# Fitting a minibinder to Cys-tRNA(Pro)/Cys-tRNA(Cys) deacylase

The site on Cys-tRNA(Pro)/Cys-tRNA(Cys) deacylase posed a mixed chemical problem. Hydrophobic side chains on its strands and a helix lay beside loops rich in threonine, glycine, arginine and lysine. A binder covering such a surface has to bury the nonpolar parts while compensating the polar groups for the water they lose.

The target sequence was: MAAGRTKTTYTLHPYEAPEESDGHSYGADAADALGVPHHRVFKTLVAEVDGVFTVGVVPVAGSLDLKALAAAVGGKKAIMADPGRAEKITGYVRGGISPLGQRKRLRTVIDSSVTSLVSVYVSAGRRGLQMELAPADLIALTEAVTAPIAAP

The starting design, a 90-residue minibinder, was: QPYPKTLKEEYLFAFNQIKEALPGKPVKELLDELYDAPPAVLAVFAHQNGLDAEDPELAKEALDAVKEIAEENGDKSFSKEEFYKKHWGN

Computed backbone of the complex, before any changes:
């Protein structure tokens, strides 16, 4: 056991979330409110790959490429998870799903663009609260693989 | 600054960041921000300490830590049961 294990450093960023949402603007609202470039803010989406819940973490400006997600985990078919089931399995509500602290840790893939960033922003567990941390720390905390799973 | 060594220290670190980000806000509003972040903060603490973030004893310790902070800041209505159900409930 290494006594000098890597310590994770993060910053919490509260922001004013808009009352109305169409489900597609959550992360863009965060980026705009915080004054952060959109490519540094990642949204967390829950899919099922061959019946197995699989989390995709992608830039807010893009979308989750379900075919690429399936390929990244050695699966064949991915669909977006039912929102109610995703909320139950993660313990989070839509628009606030965090890749961290899920009730059960789900298999996670992070878009490979994250590796070129100094820091990345993800939901800390609700709309209106982002956590900023180094990509290496995010990958370590989630035990994620990285792959090109984002689509414009 | 030394890194947090206990869950209370970890949640105080998080709370202090919220306070710095929202200067002049009422303490109740700051506490509400903290109340919505516990699982992510617990995950970080567990990783830092080589612990299992899914260990139910850590969730219990997190509840105690947040309750202490809430009471120290004047929120006597904090319910560990409601908070647990919100974040770790079935």
């Amino acid at each position: 056991m290494a006594a000098g294990r890597t310590k994770t450093t993060y910053t919490l960023h509260p922001y004013e979330a808009p009352e109305e949402s169409d489900g597609h603007s959550y992360g863009a609202d965060a980026a705009d409110a915080l004054g952060v470039p959109h490519h540094r803010v990642f949204k967390t989406l829950v899919a099922e790959v061959d019946g197995v819940f699989t989390v995709g973490v992608v830039p807010v400006a893009g979308s989750l490429d379900l075919k690429a997600l399936a390929a990244a985990v050695g699966g064949k078919k991915a669909i977006m998870a039912d929102p109610g089931r995703a909320e139950k399995i993660t313990g989070y509500v839509r628009g606030g799903i965090s890749p961290l602290g899920q009730r059960k840790r789900l298999r996670t893939v992070i878009d490979s663009s994250v590796t070129s960033l100094v820091s990345v922003y993800v939901s800390a567990g609700r709309r209106g609260l982002q956590m900023e941390l180094a990509p290496a720390d995010l990958i370590a905390l989630t035990e994620a693989v990285t792959a090109p799973i984002a689509a414009p | 600054q030394p890194y947090p060594k206990t869950l209370k220290e970890e949640y105080l670190f998080a709370f202090n960041q919220i306070k710095e980000a929202l200067p002049g806000k009422p303490v109740k509003e700051l506490l509400d921000e903290l109340y919505d972040a516990p699982p992510a903060v617990l995950a970080v603490f567990a990783h830092q300490n080589g612990l299992d973030a899914e260990d139910p004893e850590l969730a219990k310790e997190a509840l105690d830590a947040v309750k202490e902070i809430a009471e120290e800041n004047g929120d006597k209505s904090f319910s560990k049961e409601e908070f647990y159900k919100k974040h770790w409930g079935n």

All structures and effects on binding described here were computed, not measured.

At the start, the binder's first helix lay along the target stretch from Y10 to P14. Its second helix ran from target R126, past G101, toward T8 and L141, and its loops reached target K7, R103 and R105. Each variant was made from the running best and compared with it, beginning with this design.

Variant 1. Two swaps came together: E to I at position 10, in the first helix, and P to H at position 39, in the second. Binder E10 had hydrogen-bonded to target Y10, and P39 had rested against target G101. Computed binding went down sharply. No reliable bound arrangement emerged, so the new contacts could not be read. Losing the hydrogen bond or crowding the target loop with histidine might have been responsible, but the two effects were not separated.

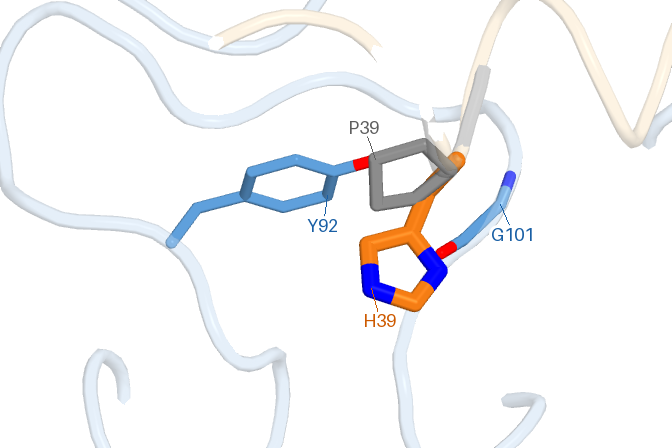
P to H at binder position 39, with the old side chain in gray, the new one in orange, and target Y92 and G101 in blue. The close-ups each come from a single predicted structure, whose polar contacts are dashed; the text counts only contacts that most of the models share.

Variant 2. The swap was G to R at position 50, a loop residue that had made no lasting contact with the target. This was a much poorer predicted binder, and its placement on the target was too uncertain to interpret. Glycine permits backbone angles that other residues resist, so arginine may have strained the loop. Adding positive charge near target R5 was another possible cost.

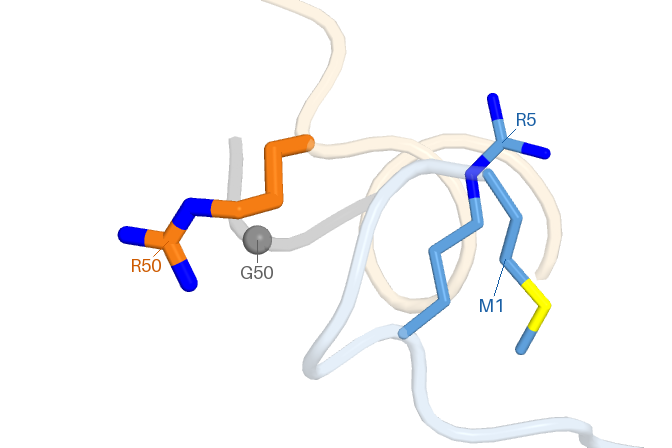
G to R at binder position 50, shown with target M1 and R5.

Variant 3. In the second helix, Q to R at position 48 replaced a glutamine that had hydrogen-bonded to the backbone of target T8. The variant came out ahead in the prediction and became the running best. Arginine kept that bond, while binder V41 gained contact with target Y10 and binder H47 with target T8. The longer hydrogen-bond donor probably let the helix settle more snugly without giving up its hold on the target backbone.

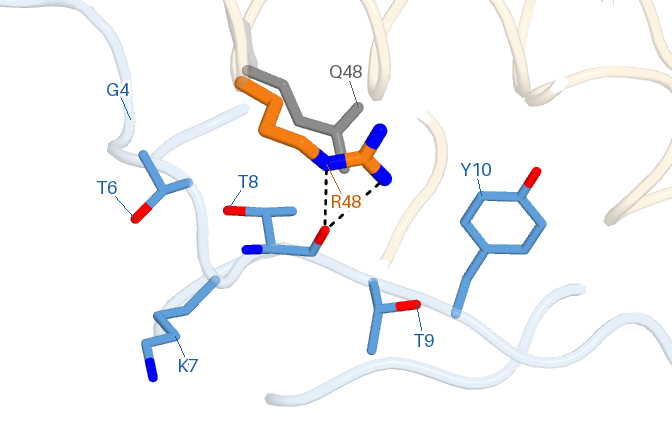
Q to R at binder position 48, beside target G4 and the stretch from T6 to Y10.

Variant 4. The swap Y to L at position 3 fell in the binder's opening loop. The tyrosine had touched target K7 in the starting design but had no consistent partner in the running best. Computed binding went up, and L3 was carried forward with R48. Leucine lay against target K7, suggesting that a smaller aliphatic group fitted the hydrocarbon part of the lysine more readily than the ring had.

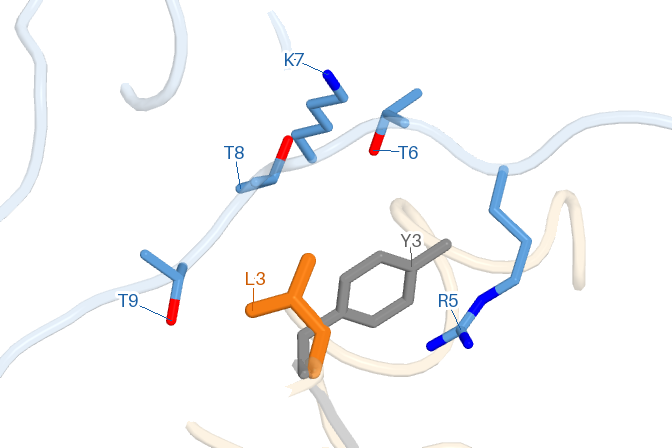
Y to L at binder position 3, with target residues R5 through T9.

Variant 5. In the second helix, A to G at position 43 removed a methyl group from a residue that had only grazed target L100, G101 and L141. The result was a poorer predicted binder. Glycine retained just the faint contact with target L141. The methyl may have filled useful space, and glycine's flexibility may also have made the helix less stable.

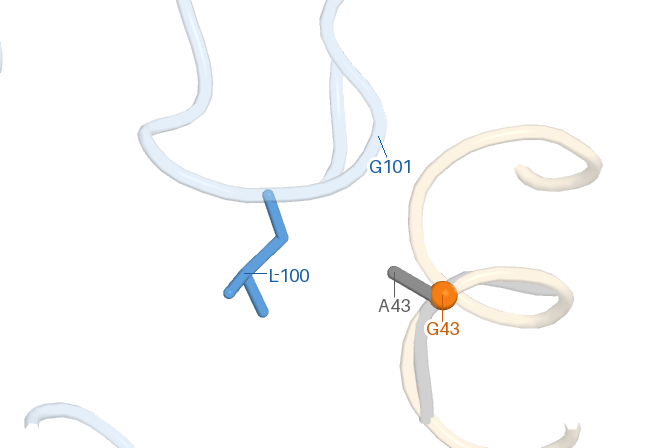
A to G at binder position 43, opposite target L100 and G101.

Variant 6. The first helix received Q to R at position 17. The glutamine had hydrogen-bonded to the backbone of target Y10 and L12 while lying against T11. This variant came out far behind in the prediction. Arginine leaned on target L12 but made neither bond. An amide can both donate and accept hydrogen bonds, which suits an exposed strand edge, whereas the arginine side chain is longer and only donates. That difference likely explained why the same swap fared so differently at binder positions 17 and 48.

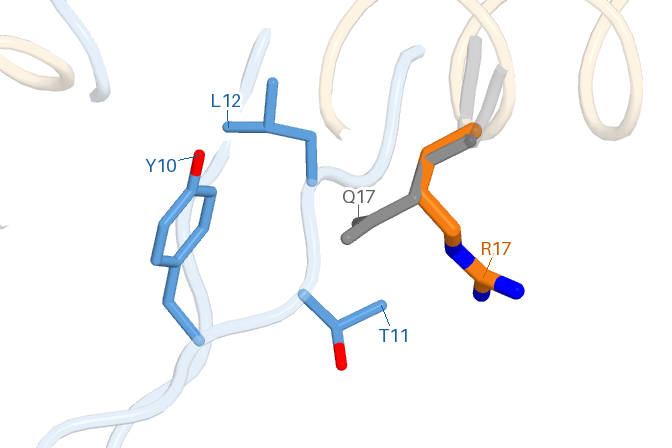
Q to R at binder position 17, alongside target Y10, T11 and L12.

Variant 7. One residue along, I to T at position 18 changed a side chain that had nestled against target L12. Computed binding went down. Threonine lost that contact and merely brushed target P14. Being shorter and more polar, it was probably less able to cover the hydrophobic face of the strand.

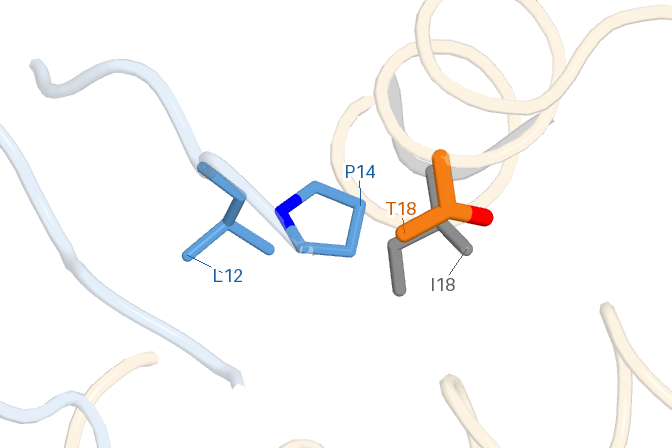
I to T at binder position 18, with target L12 and P14.

Variant 8. In the loop after the first helix, L to F at position 22 replaced a leucine that had sat against target P14. The variant was a poorer predicted binder. Phenylalanine touched both P14 and Y15 of the target, but binder Q17 lost its hydrogen bond to the backbone of target Y10. The rigid ring may have nudged the neighboring helix into a less favorable position, offsetting its wider reach.

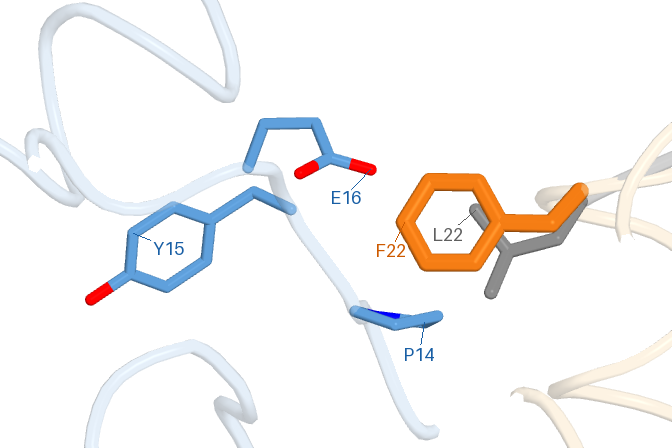
L to F at binder position 22, near target P14, Y15 and E16.

Variant 9. The swap F to Y at position 13 added a hydroxyl to a first-helix ring that had rested on target Y10. It came out behind in the prediction. Tyrosine kept the contact and formed a hydrogen bond to the backbone of target Y10. However, binder Q17 lost its own bond to that backbone, and the backbone of binder K85 lost one to target R103. The hydroxyl plausibly competed with the glutamine, so the new bond came at the expense of existing ones.

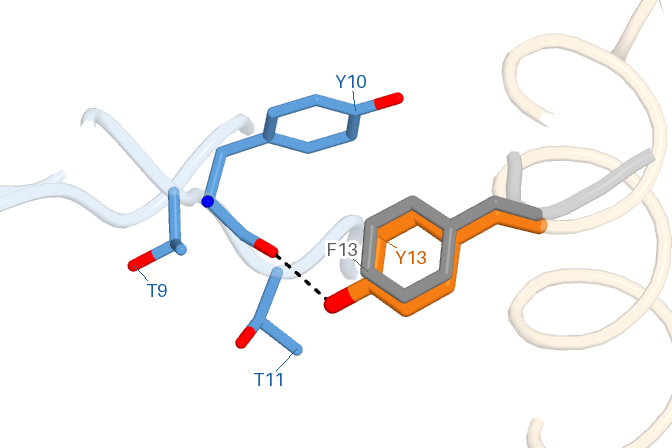
F to Y at binder position 13, with target T9, Y10 and T11.

Variant 10. The swap was R to L at position 48. In the running best, this arginine had hydrogen-bonded to the backbone of target T8, and its main chain had paired with that of target T6. Computed binding went down steeply. Leucine touched target R5 and T9 but made neither bond. The contacts of binder V41 with target Y10 and binder H47 with target T8 also disappeared, as did the bond from binder E54 to target R105. A donor here, whether glutamine or arginine, appeared to help seat a broad part of the interface.

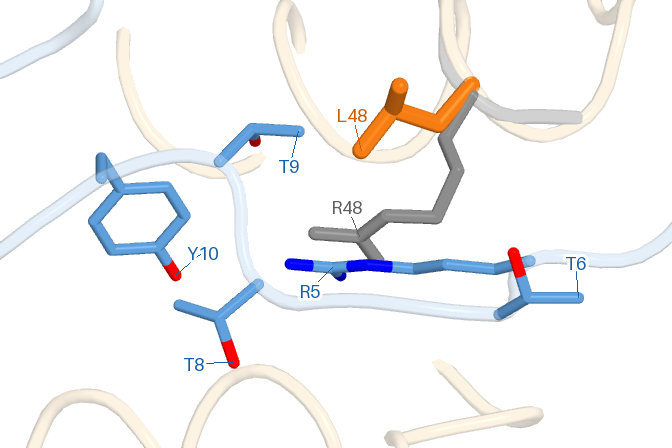
R to L at binder position 48, among target R5, T6, T8, T9 and Y10.

Variant 11. In the second helix, H to M at position 47 replaced a histidine that had lain against target T8, A140 and L141. Computed binding was essentially unchanged, and the running best kept its histidine. Methionine held the same partners and also reached target R5, but the hydrogen bonds from binder R48 to target T6 and binder E54 to target R105 were lost. The gain and the losses may have roughly cancelled.

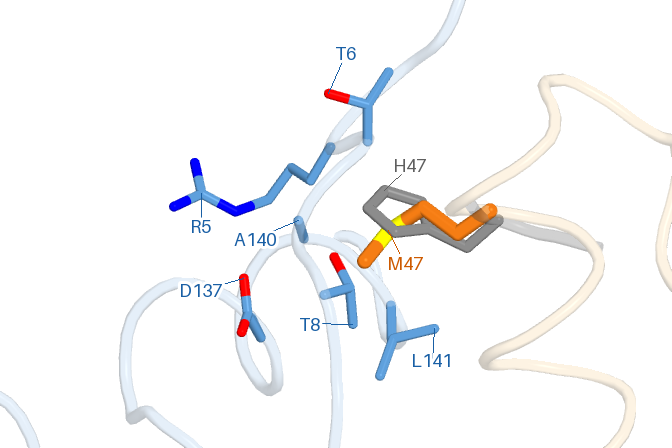
H to M at binder position 47, with target residues including R5, T8, A140 and L141.

Variant 12. The swap D to E at position 32 lengthened an acidic side chain in the second helix that had made only glancing contact with target R126. The variant came out level in the prediction and was not kept. Glutamate found no regular partner, which was consistent with a peripheral position where either acid contributed little.

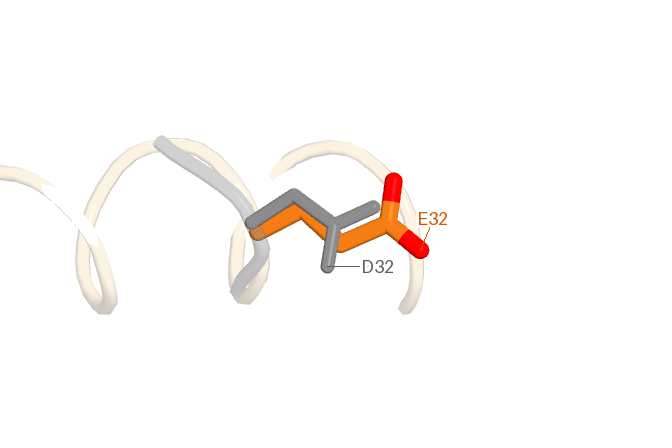
D to E at binder position 32, with no target residue near enough to be drawn.

Variant 13. This variant combined L to Q at position 22 with A to R at position 59, in the third helix. The leucine had touched target P14, while the alanine had no persistent target contact. It was a better predicted binder, and both swaps entered the running best. Binder Q22 still lay against target P14, and R59 hydrogen-bonded to the backbone of target R103. Binder I18 gained contact with target L129, and binder E54 with target K104. Meanwhile, binder Q17 lost its bond to target Y10, and binder E33 its salt bridge to target R126. The new backbone bond was a plausible source of the gain, but neither swap was tested alone.

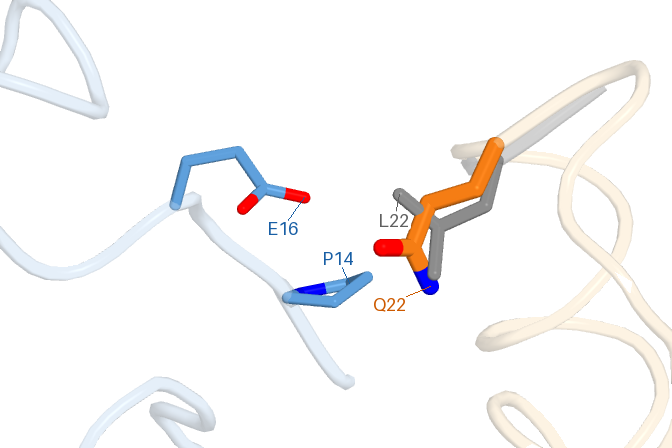
L to Q at binder position 22, with target P14 and E16.

Variant 14. Here A to I at position 14, in the first helix, accompanied R to L at position 48. The alanine had lightly touched target Y10 and L12, and the arginine had bonded to the backbone of target T6 and T8. The pair came out far behind in the prediction. Binder I14 pressed on target L12, while L48 only skimmed target R5. Binder E33 regained its salt bridge, but binder L3 lost target K7 and T9, and binder F13 lost target Y10. Since leucine at position 48 had been costly alone, this result said little about the isoleucine.

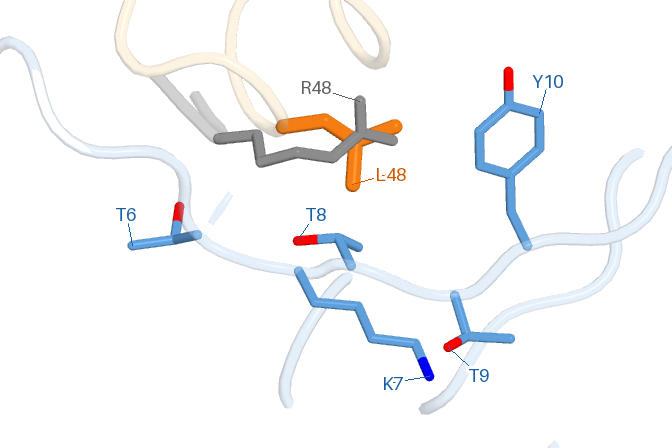
R to L at binder position 48, beside target residues T6 through Y10.

Variant 15. The swaps were F to I at position 13 and V to Y at position 44. The phenylalanine had covered target Y10, and the valine, in the second helix, had sat among target T8, Y10, M131 and L141. Computed binding went down. Binder I13 made no sustained contact. Binder Y44 touched target T9, Y10, L133, D137 and L141, and hydrogen-bonded to D137 and the backbone of T8 and T9. Binder Q17 recovered its bond to target Y10, but binder L3 lost target K7 and T9, and H47 lost target T8. The missing ring, displacement by the bulky tyrosine, or both may have outweighed the new bonds.

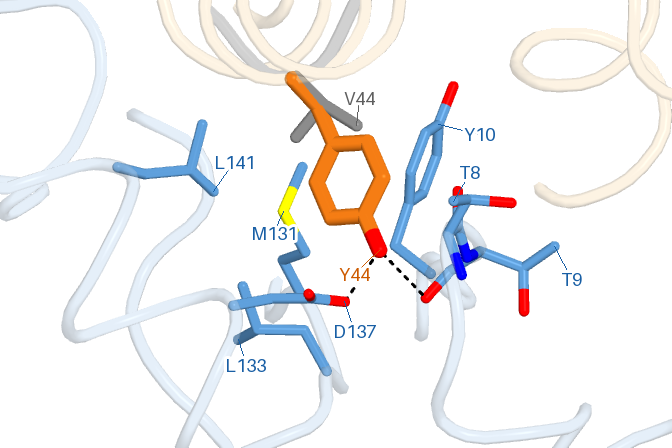
V to Y at binder position 44, among target T8, T9, Y10, M131, L133, D137 and L141.

Variant 16. The swap A to S at position 43 altered an alanine that by now rested against target L100. This was an about equally good predicted binder, so alanine stayed. Serine made light contact with target L100, G101 and L141. Taken with the glycine result, this suggested that having a small side chain mattered more here than its polarity.

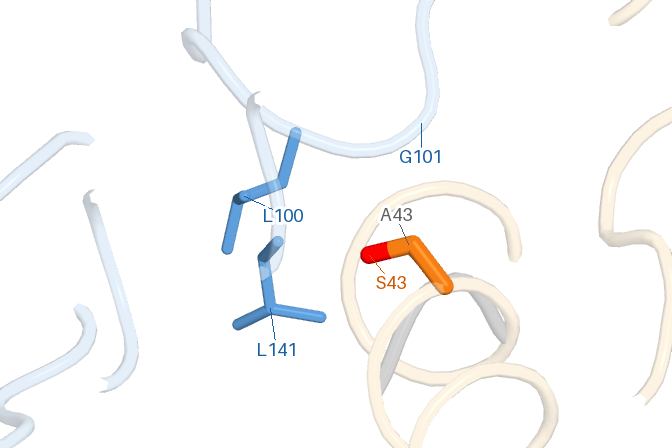
A to S at binder position 43, facing target L100, G101 and L141.

Variant 17. A single swap, A to L at position 14, enlarged the residue that had just reached target Y10 and L12. It gave a far poorer predicted binder. Leucine lodged against target L12, and binder A40 gained contact with target L100. Yet binder E10, Q17 and I18 lost their close fit with target Y10, T11 and L12, respectively. The larger side chain probably acted as a wedge between the first helix and the target strand.

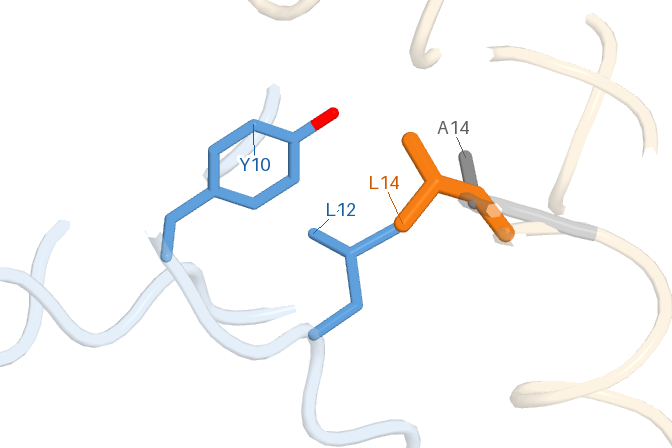
A to L at binder position 14, with target Y10 and L12.

Variant 18. The second helix received E to I at position 33 and V to I at position 44. The glutamate had lain against target R126, no longer forming a salt bridge, and the valine had contacted target T8, Y10, M131 and L141. Computed binding held about steady, and neither swap was kept. Binder I33 touched target R126 and L129, and I44 kept the valine's partners. The backbone of binder D32 gained a bond to target R126, while binder I18 lost target L129. The pair seemed to redistribute contacts without improving the overall fit.

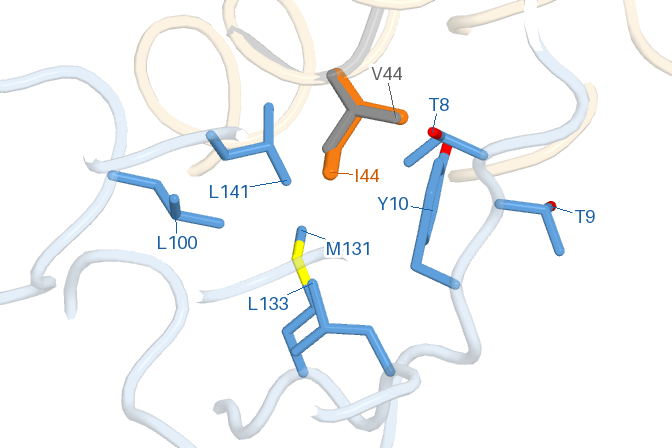
V to I at binder position 44, with target residues including T8, Y10, M131 and L141.

The overall best was variant 13, a far better predicted binder than the start, with a confidently modelled interface. It carried Y to L at position 3, L to Q at position 22, Q to R at position 48 and A to R at position 59.

Its sequence was: QPLPKTLKEEYLFAFNQIKEAQPGKPVKELLDELYDAPPAVLAVFAHRNGLDAEDPELRKEALDAVKEIAEENGDKSFSKEEFYKKHWGN

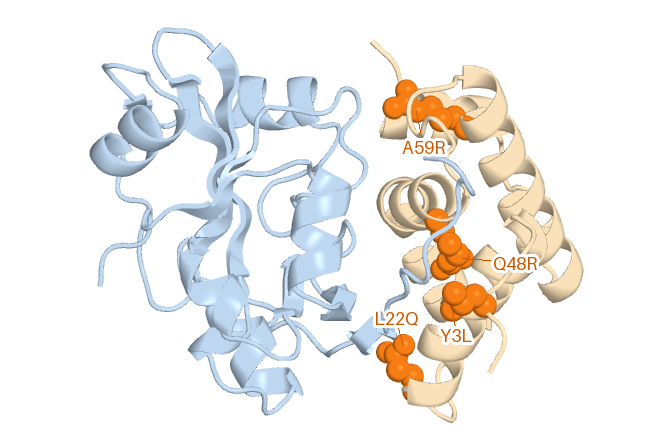
The whole final complex, with the target in pale blue, the binder in pale orange, and side chains that differ from the start as orange spheres.

The predictions favored a binder that hydrogen-bonded to this target's exposed backbone and fitted closely around those bonds. That meant glutamine at binder position 17 for the strand at target L12, and a long donor, preferably arginine, at position 48 for target T8. Arginine at position 59, reaching the backbone of target R103, was favored together with glutamine at position 22. For nonpolar contact, the preferred binder residues were leucine at 3 against target K7, phenylalanine at 13 against target Y10, and isoleucine at 18 against target L12 and L129. Valine at 44 sat by target M131 and L141, with isoleucine tolerated in a paired swap. Binder D36 also formed a salt bridge with target R126, though its value was not tested.

The predictions also favored keeping alanine at binder position 14, alanine or serine at 43, and glycine at 50, while allowing either acid at 32 and histidine or methionine at 47. They argued against bulk at 14, arginine at 17, a short polar residue at 18, phenylalanine at 22, glycine at 43 and leucine at 48, and against the joint replacement tried at E10 and P39. Added contacts, such as those of tyrosine at 13, were not enough to raise computed binding and had to be weighed against the contacts they displaced.